The starting design was a 118-residue nanobody set against a helix-hairpin-helix DNA-binding motif class 1 domain-containing protein from a marine sediment metagenome. Nothing here was measured at the bench: the structures and outcomes all came from computational prediction.

Target sequence: MSNELERVSGIGPVSATNLNKAGVKTIEEIAVAKPEDLAWIKGIGIISARKIIENANDLLKLEKNIQLVLDSIKENVIK

Starting nanobody: EVQLVESGGGLVQPGGSLRLSCAASGYSVSDLHHGWYRQAPGKGREFVAAILKNGDTNYADSVKGRFTISRDNSKNTVYLQMNSLRAEDTAVYYCAAKEGILSPLEYWGQGTQVTVSS

Predicted complex (target, then binder):
């Protein structure tokens, strides 16, 4: 819905709410988390924690690559 | 200043029960998140259960339905009730506490040995 963490595959509305209540609010925080720390959150097991960390890292990498391409296009268009 | 002291470990038969205690000092148990970890010989440390400041609990799949984490604010103590014990539950059990789920600061006790053997 409006929760930023739901953009990560494997994080649904309930898990996103539980993460927010526990003070985990950004995809960057998920990306660098230890699986065993996320497993403290109700509804998140150790296997799903590893998966959502992997998915968060993949999402951030994709977004960074897209931004680099967009920046390159902007530079060339001005020329 | 923060200290955690585990107790209640011992030798128990398969199918038996134990209750571990984690006595906290230097803070109120309601002010931190608490968890139990265990480490068997030659293996890495494994998450067992957690109780958050807000009272929410979570468990490793291997212990769900058999273990219950709880706390008693009047005794400033966190508990792990372990039922239906199995040989694979044999490990040193550690109580841990932290201020935030992702906090770089973690507090640990010295551990208590649980041995499940016939």
């Amino acid at each position: 819905m409006s929760n930023e963490l739901e953009r990560v595959s494997g994080i649904g509305p309930v898990s996103a709410t539980n993460l927010n209540k526990a003070g985990v609010k950004t995809i960057e925080e998920i990306a660098v988390a230890k699986p065993e720390d996320l497993a403290w959150i109700k509804g998140i097991g150790i296997i799903s924690a590893r998966k959502i960390i992997e998915n968060a890292n993949d999402l951030l990498k994709l977004e960074k690559n897209i931004q680099l391409v967009l920046d390159s296009i902007k530079e060339n268009v001005i020329k | 200043e923060v200290q955690l002291v585990e107790s209640g470990g011992g030798l128990v038969q398969p199918g038996g029960s134990l209750r571990l205690s984690c006595a906290a000092s230097g803070y109120s148990v309601s002010d931190l998140h608490h968890g139990w970890y265990r480490q068997a010989p030659g293996k890495g440390r494994e998450f067992v259960a957690a109780i958050l400041k807000n009272g929410d609990t979570n468990y490793a799949d291997s212990v769900k339905g058999r273990f219950t984490i709880s706390r008693d604010n009047s005794k400033n103590t966190v508990y792990l009730q372990m039922n239906s014990l199995r040989a694979e539950d044999t490990a040193v059990y550690y109580c841990a506490a932290k201020e935030g789920i992702l906090s770089p600061l973690e507090y640990w006790g010295q551990g208590t040995q649980v041995t499940v053997s016939s």

Numbering runs sequentially along each chain rather than following an antibody scheme. The nanobody was modelled around the target's W40, enclosing it with H33 from CDR1, framework residues Y37 and F47, A50 and L52 from CDR2, and K98 and I101 from CDR3. Y37 also hydrogen-bonded to that tryptophan. On one side, the binder's N58 hydrogen-bonded to the target backbone at A39, I41 and I44. On the other, its K98 formed a salt bridge with target D37, while I101 and L102 covered a patch that included target V24, E29 and A33. Each round below made replacements in the baseline, the best design up to that point, and was judged against it.

The first round, G35->V/E106->H, was predicted to weaken binding. Valine reached target W40, which glycine had only grazed, and histidine removed a negative charge from beside target D37. Both look sensible on paper, but the binder's Y37 stopped packing against W40. The added bulk may have disturbed the tryptophan's seat, though the two replacements were not tested apart.

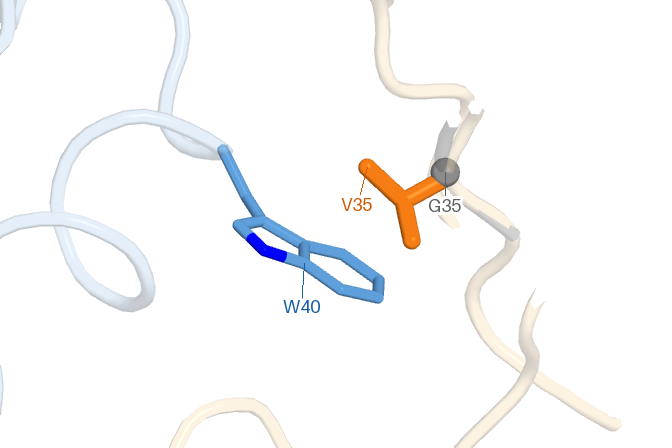
G35->V beside target W40, with the old side chain in gray, the new one in orange and the target in blue. Each close-up shows one of several predicted models, with close polar atoms joined by dashes; the discussion ignores those that don't recur across predictions.

L105->I gave a predicted gain and became the baseline. Leucine at this CDR3 position had made no consistent contact, whereas isoleucine brushed target W40. Across the interface, the binder's N58 added a hydrogen bond to the backbone of target G43. The benefit may therefore have come from a small adjustment in how the whole nanobody sat.

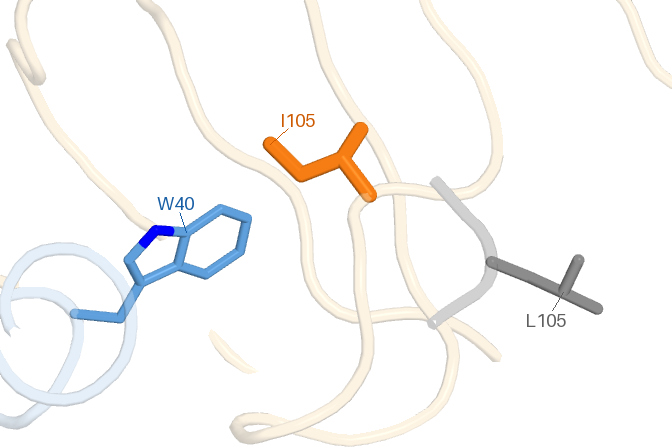
L105->I near target W40, with the old binder laid onto the new pose.

N58->E was predicted to destabilize the complex severely. Asparagine had hydrogen-bonded to the backbone of target A39, I41, G43 and I44. Glutamate still lay against the loop but kept only the bond to G43. An amide can both donate and accept hydrogen bonds, while a carboxylate only accepts and here sat on a longer side chain, which probably made it a poor match for this backbone.

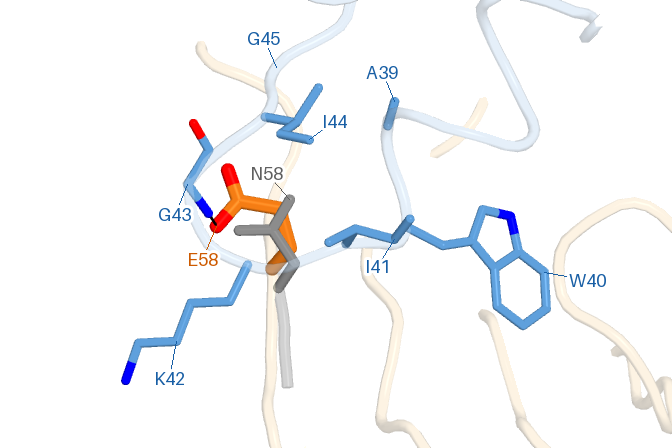
N58->E with the target segment from A39 to G45.

Next came L102->Y, a predicted loss. Tyrosine kept leucine's contacts with target V24 and E29 and added A33. However, the neighboring I101 came off target W40 and moved against A22 and D37, and the binder's F47 left target A39. The larger ring seems to have gained its own contact at the cost of shifting the CDR3 loop.

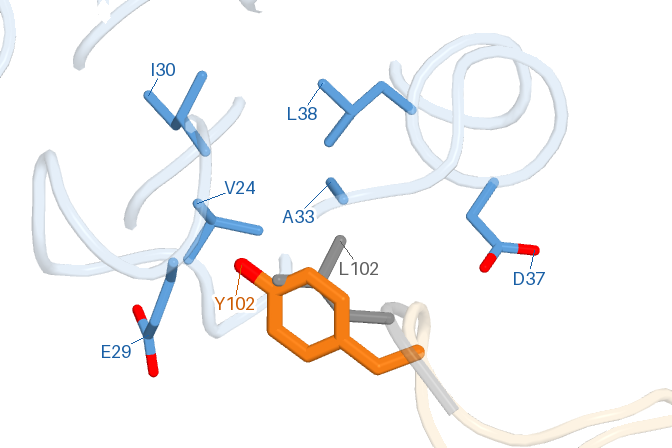
L102->Y among target V24, E29, I30, A33, D37 and L38.

D56->E/N58->H was expected to hurt badly. The binder's D56 had been only loosely near target N18 and K21, while N58 had held the loop backbone. The variant could not be placed on the target with confidence, so there were no new contacts to interpret. Given the glutamate result, losing N58 was the likelier cause, but D56->E could have contributed.

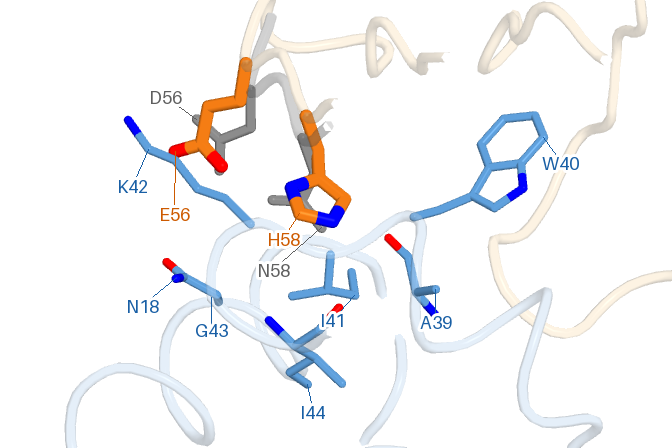
D56->E/N58->H with target N18 and the segment from A39 to I44.

For N54->K/D56->N, the prediction was a large loss. Both CDR2 positions made only glancing contact with target K21 before and after. The main changes lay nearby: the binder's L52 left target W40, and N58 lost its bonds to the backbone of G43 and I44. Extra CDR3 contacts did not compensate. The pair apparently unsettled CDR2 without gaining a hold of its own.

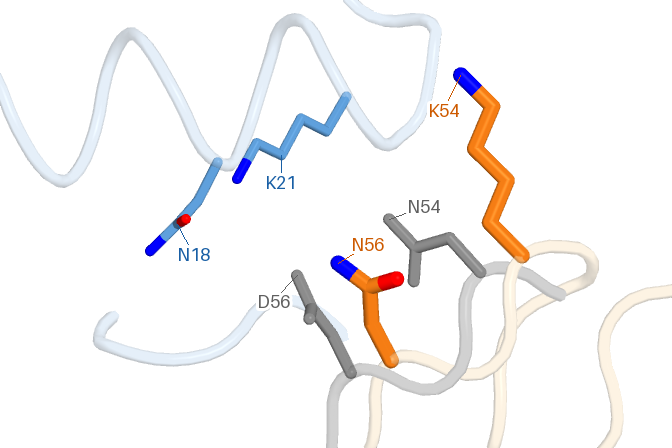
N54->K/D56->N near target N18 and K21.

L32->Y/L52->I was predicted to strengthen binding, and both replacements were carried forward. Position 32 made no lasting contact as either residue. At 52, leucine had rested on target W40, whereas isoleucine rested on A22. The binder's I101 also reached A22, L102 reached A33 and D56 reached K42, although F47 lost A39. A broader footprint is a plausible explanation, but a contribution from Y32 through the shape of CDR1 could not be excluded.

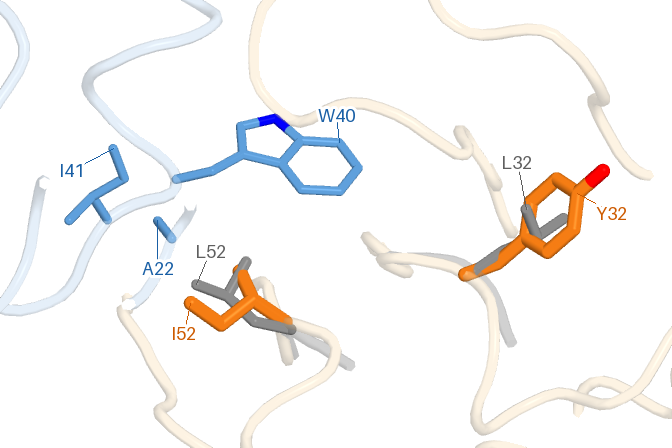
L32->Y/L52->I, with target A22, W40 and I41 drawn.

The pair S103->A/E106->Q came out neutral in the prediction and was not kept. Serine and alanine at 103 both just skimmed target D37, and neither residue at 106 held a contact. E106 had been near D37 in the starting design, but by this stage there was evidently little repulsion to relieve.

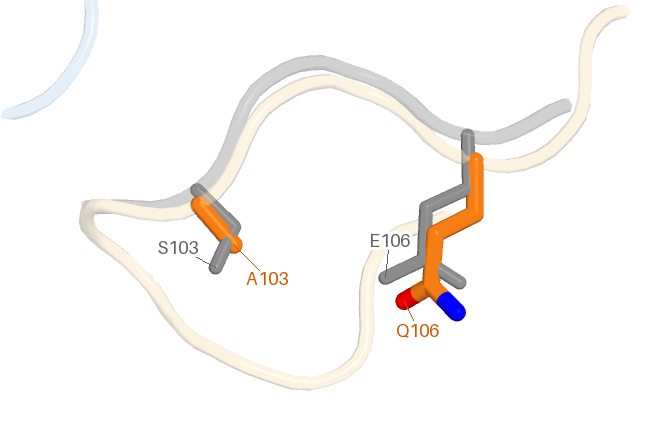
S103->A/E106->Q, with no target residue close enough to be drawn.

K98->I/I101->Q was predicted to be strongly deleterious. Lysine had supplied the salt bridge to target D37 and lain along W40, and I101 had covered target A22, W40 and I41. No reliable binding arrangement emerged for the variant. The pair removed a charge that had a partner and put a polar amide on a hydrophobic patch, and either could have done the damage.

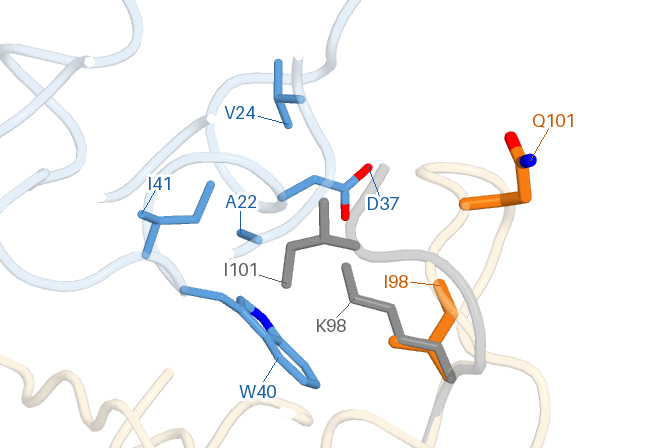
K98->I/I101->Q laid onto the earlier design's pose, with target A22, V24, D37, W40 and I41.

With H34->I/I52->S, binding was predicted to weaken. Position 34 stayed at the margin of target W40, while serine at 52 gave up isoleucine's contact with A22. The binder gained contacts elsewhere, including a hydrogen bond from N54 to the backbone of target K21, but they were not enough. Serine was probably too small and polar to cover the alanine.

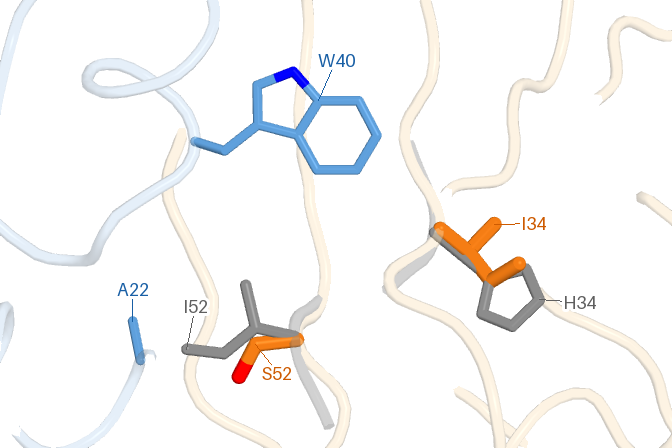
H34->I/I52->S with target A22 and W40.

G35->L/A96->Y brought a large predicted loss. Both original residues were small and at the edge of target W40. Leucine pressed against the tryptophan, while tyrosine only grazed target D37. The binder's Y37 lost both its packing and its hydrogen bond to W40, and I52 slid from target A22 to K21. Both enlargements of position 35 thus coincided with Y37 losing contact, suggesting that glycine left room the tryptophan needed.

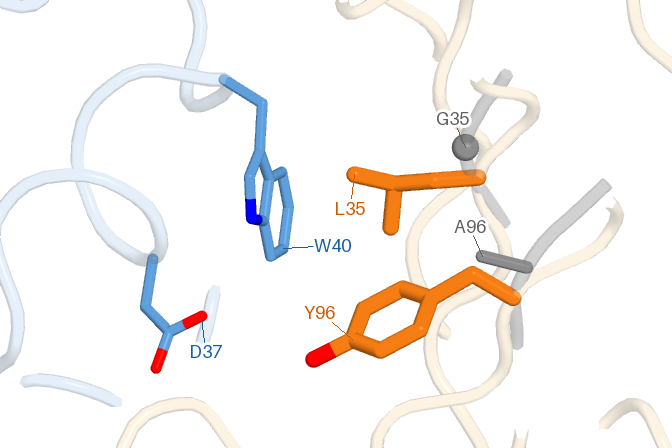
G35->L/A96->Y beside target D37 and W40.

D56->T/N58->T was expected to hurt a great deal. In this baseline, D56 formed a salt bridge with target K21 and lay against K42, and threonine did neither. T58 stayed against the target loop but traded asparagine's hydrogen-bond network for a bond to the backbone of W40. Like glutamate, it could occupy the site without reproducing the polar contacts.

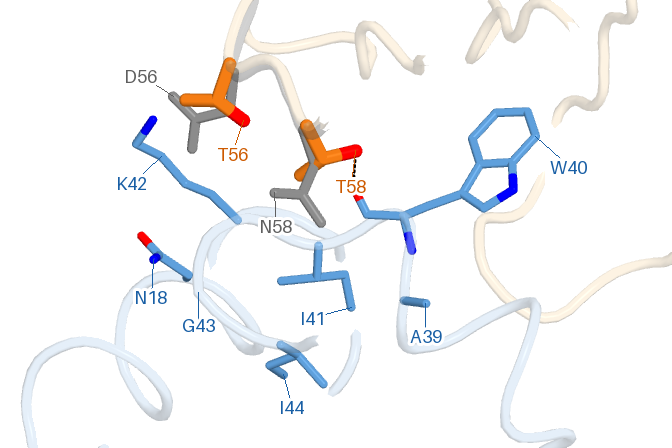
D56->T/N58->T with target N18 and the segment from A39 to I44.

The replacements I101->L/I105->V were predicted to destabilize the complex markedly. Leucine at 101 kept target W40 and I41 but lost A22. Valine at 105 only skimmed W40, against which I105 had by now settled. These modest contact losses do not fully explain so large an effect, but they suggest that shape mattered here as well as hydrophobicity.

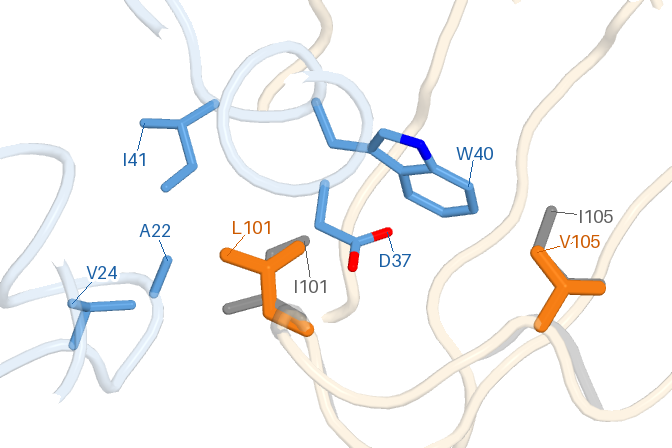
I101->L/I105->V with target A22, V24, D37, W40 and I41.

S28->T left predicted binding essentially unchanged, and the baseline stood. Neither side chain at this CDR1 position engaged the target, so the extra methyl group had nothing to act on.

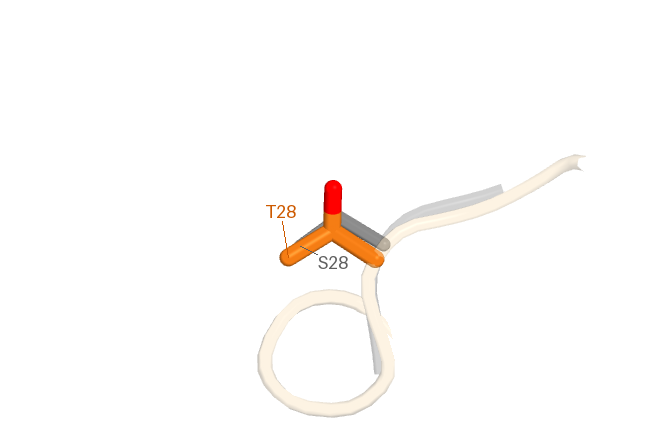
S28->T, with no target residue near enough to be shown.

N54->R/D56->L was predicted to be beneficial and became the baseline. Asparagine had only brushed target K21 and A22, whereas arginine lay against K21. Leucine gave up the salt bridge to K21 but contacted target N18, K21 and K42. The binder's I52 also reached K21, while L102 lost target L38. Lysine has a long hydrocarbon stem, and covering it may have been worth more than an exposed ion pair. That would also fit the poor showing of the pairs containing the polar N56 or T56, though neither new residue was tested alone.

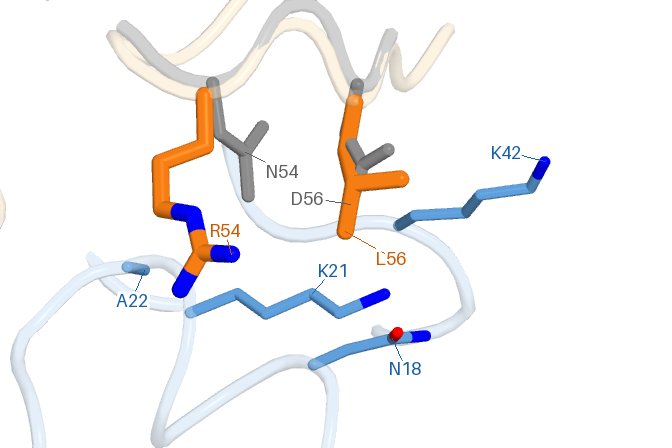
N54->R/D56->L against target N18, K21, A22 and K42.

A96->V/L102->T produced a steep predicted loss. Valine made firmer contact with target W40 than alanine had, but the binder's I105 lost its own contact there. Threonine only lightly touched target V24, E29 and A33, which leucine had covered, and I101 left target A22. Crowding near the tryptophan and a shortened side chain at 102 may both have contributed.

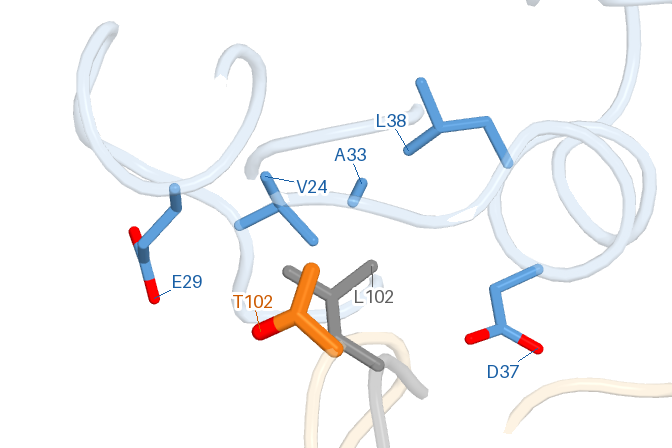
L102->T with target V24, E29, A33, D37 and L38.

I52->Y/R54->L was predicted to weaken binding sharply. Isoleucine had sat against target K21 and A22, and arginine against K21. The modelled placement of the variant was too uncertain to read contacts from. Tyrosine may have been too bulky for the space, but the loss of arginine could not be separated from it.

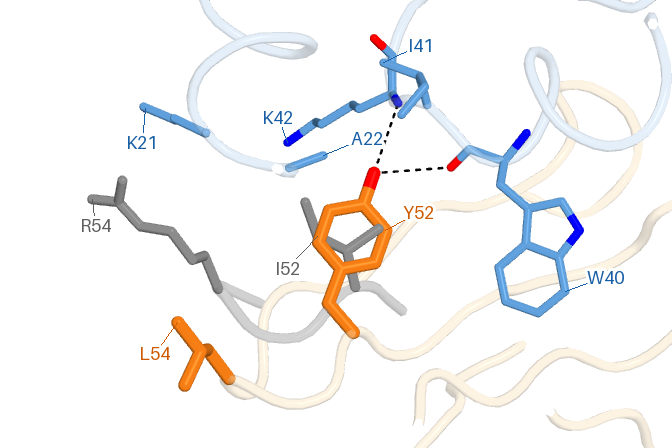
I52->Y/R54->L with target K21, A22, W40, I41 and K42.

The best design overall carried L32->Y/L52->I/N54->R/D56->L/L105->I. It had a confidently modelled interface and a large predicted gain over the start.

Final nanobody: EVQLVESGGGLVQPGGSLRLSCAASGYSVSDYHHGWYRQAPGKGREFVAAIIKRGLTNYADSVKGRFTISRDNSKNTVYLQMNSLRAEDTAVYYCAAKEGILSPIEYWGQGTQVTVSS

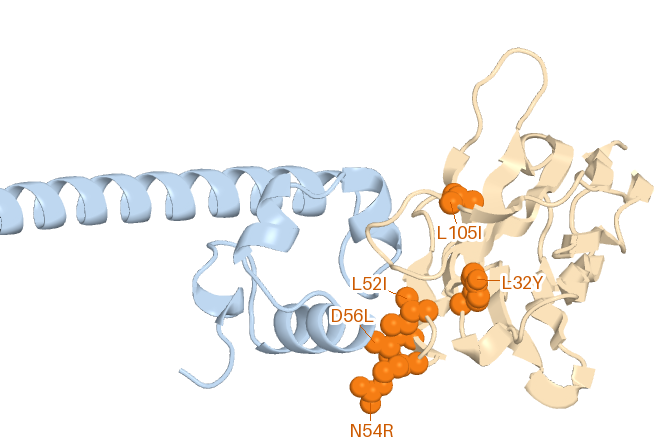
The whole final complex, with the target in pale blue, the binder in pale orange and the side chains that differ from the start as orange spheres.

Taken together, the predictions favored a binder that enclosed target W40 with H33, Y37, F47, A50, K98, I101 and I105, kept the Y37 hydrogen bond, and left positions 35 and 96 small. They favored asparagine at 58 for the target backbone from A39 to I44, and lysine at 98 opposite target D37. Mid-sized aliphatic side chains suited the neighboring surface: isoleucine at 52 and 101 over target A22, and leucine at 102 over V24, E29 and A33. Around target N18, K21 and K42, the preferred combination was R54 with L56, which lay along those side chains instead of pairing charges with them. The changes to avoid were replacing N58, crowding the tryptophan, and putting either aromatic or small polar residues at 52 or 102, bearing in mind that many of these were tested only in pairs.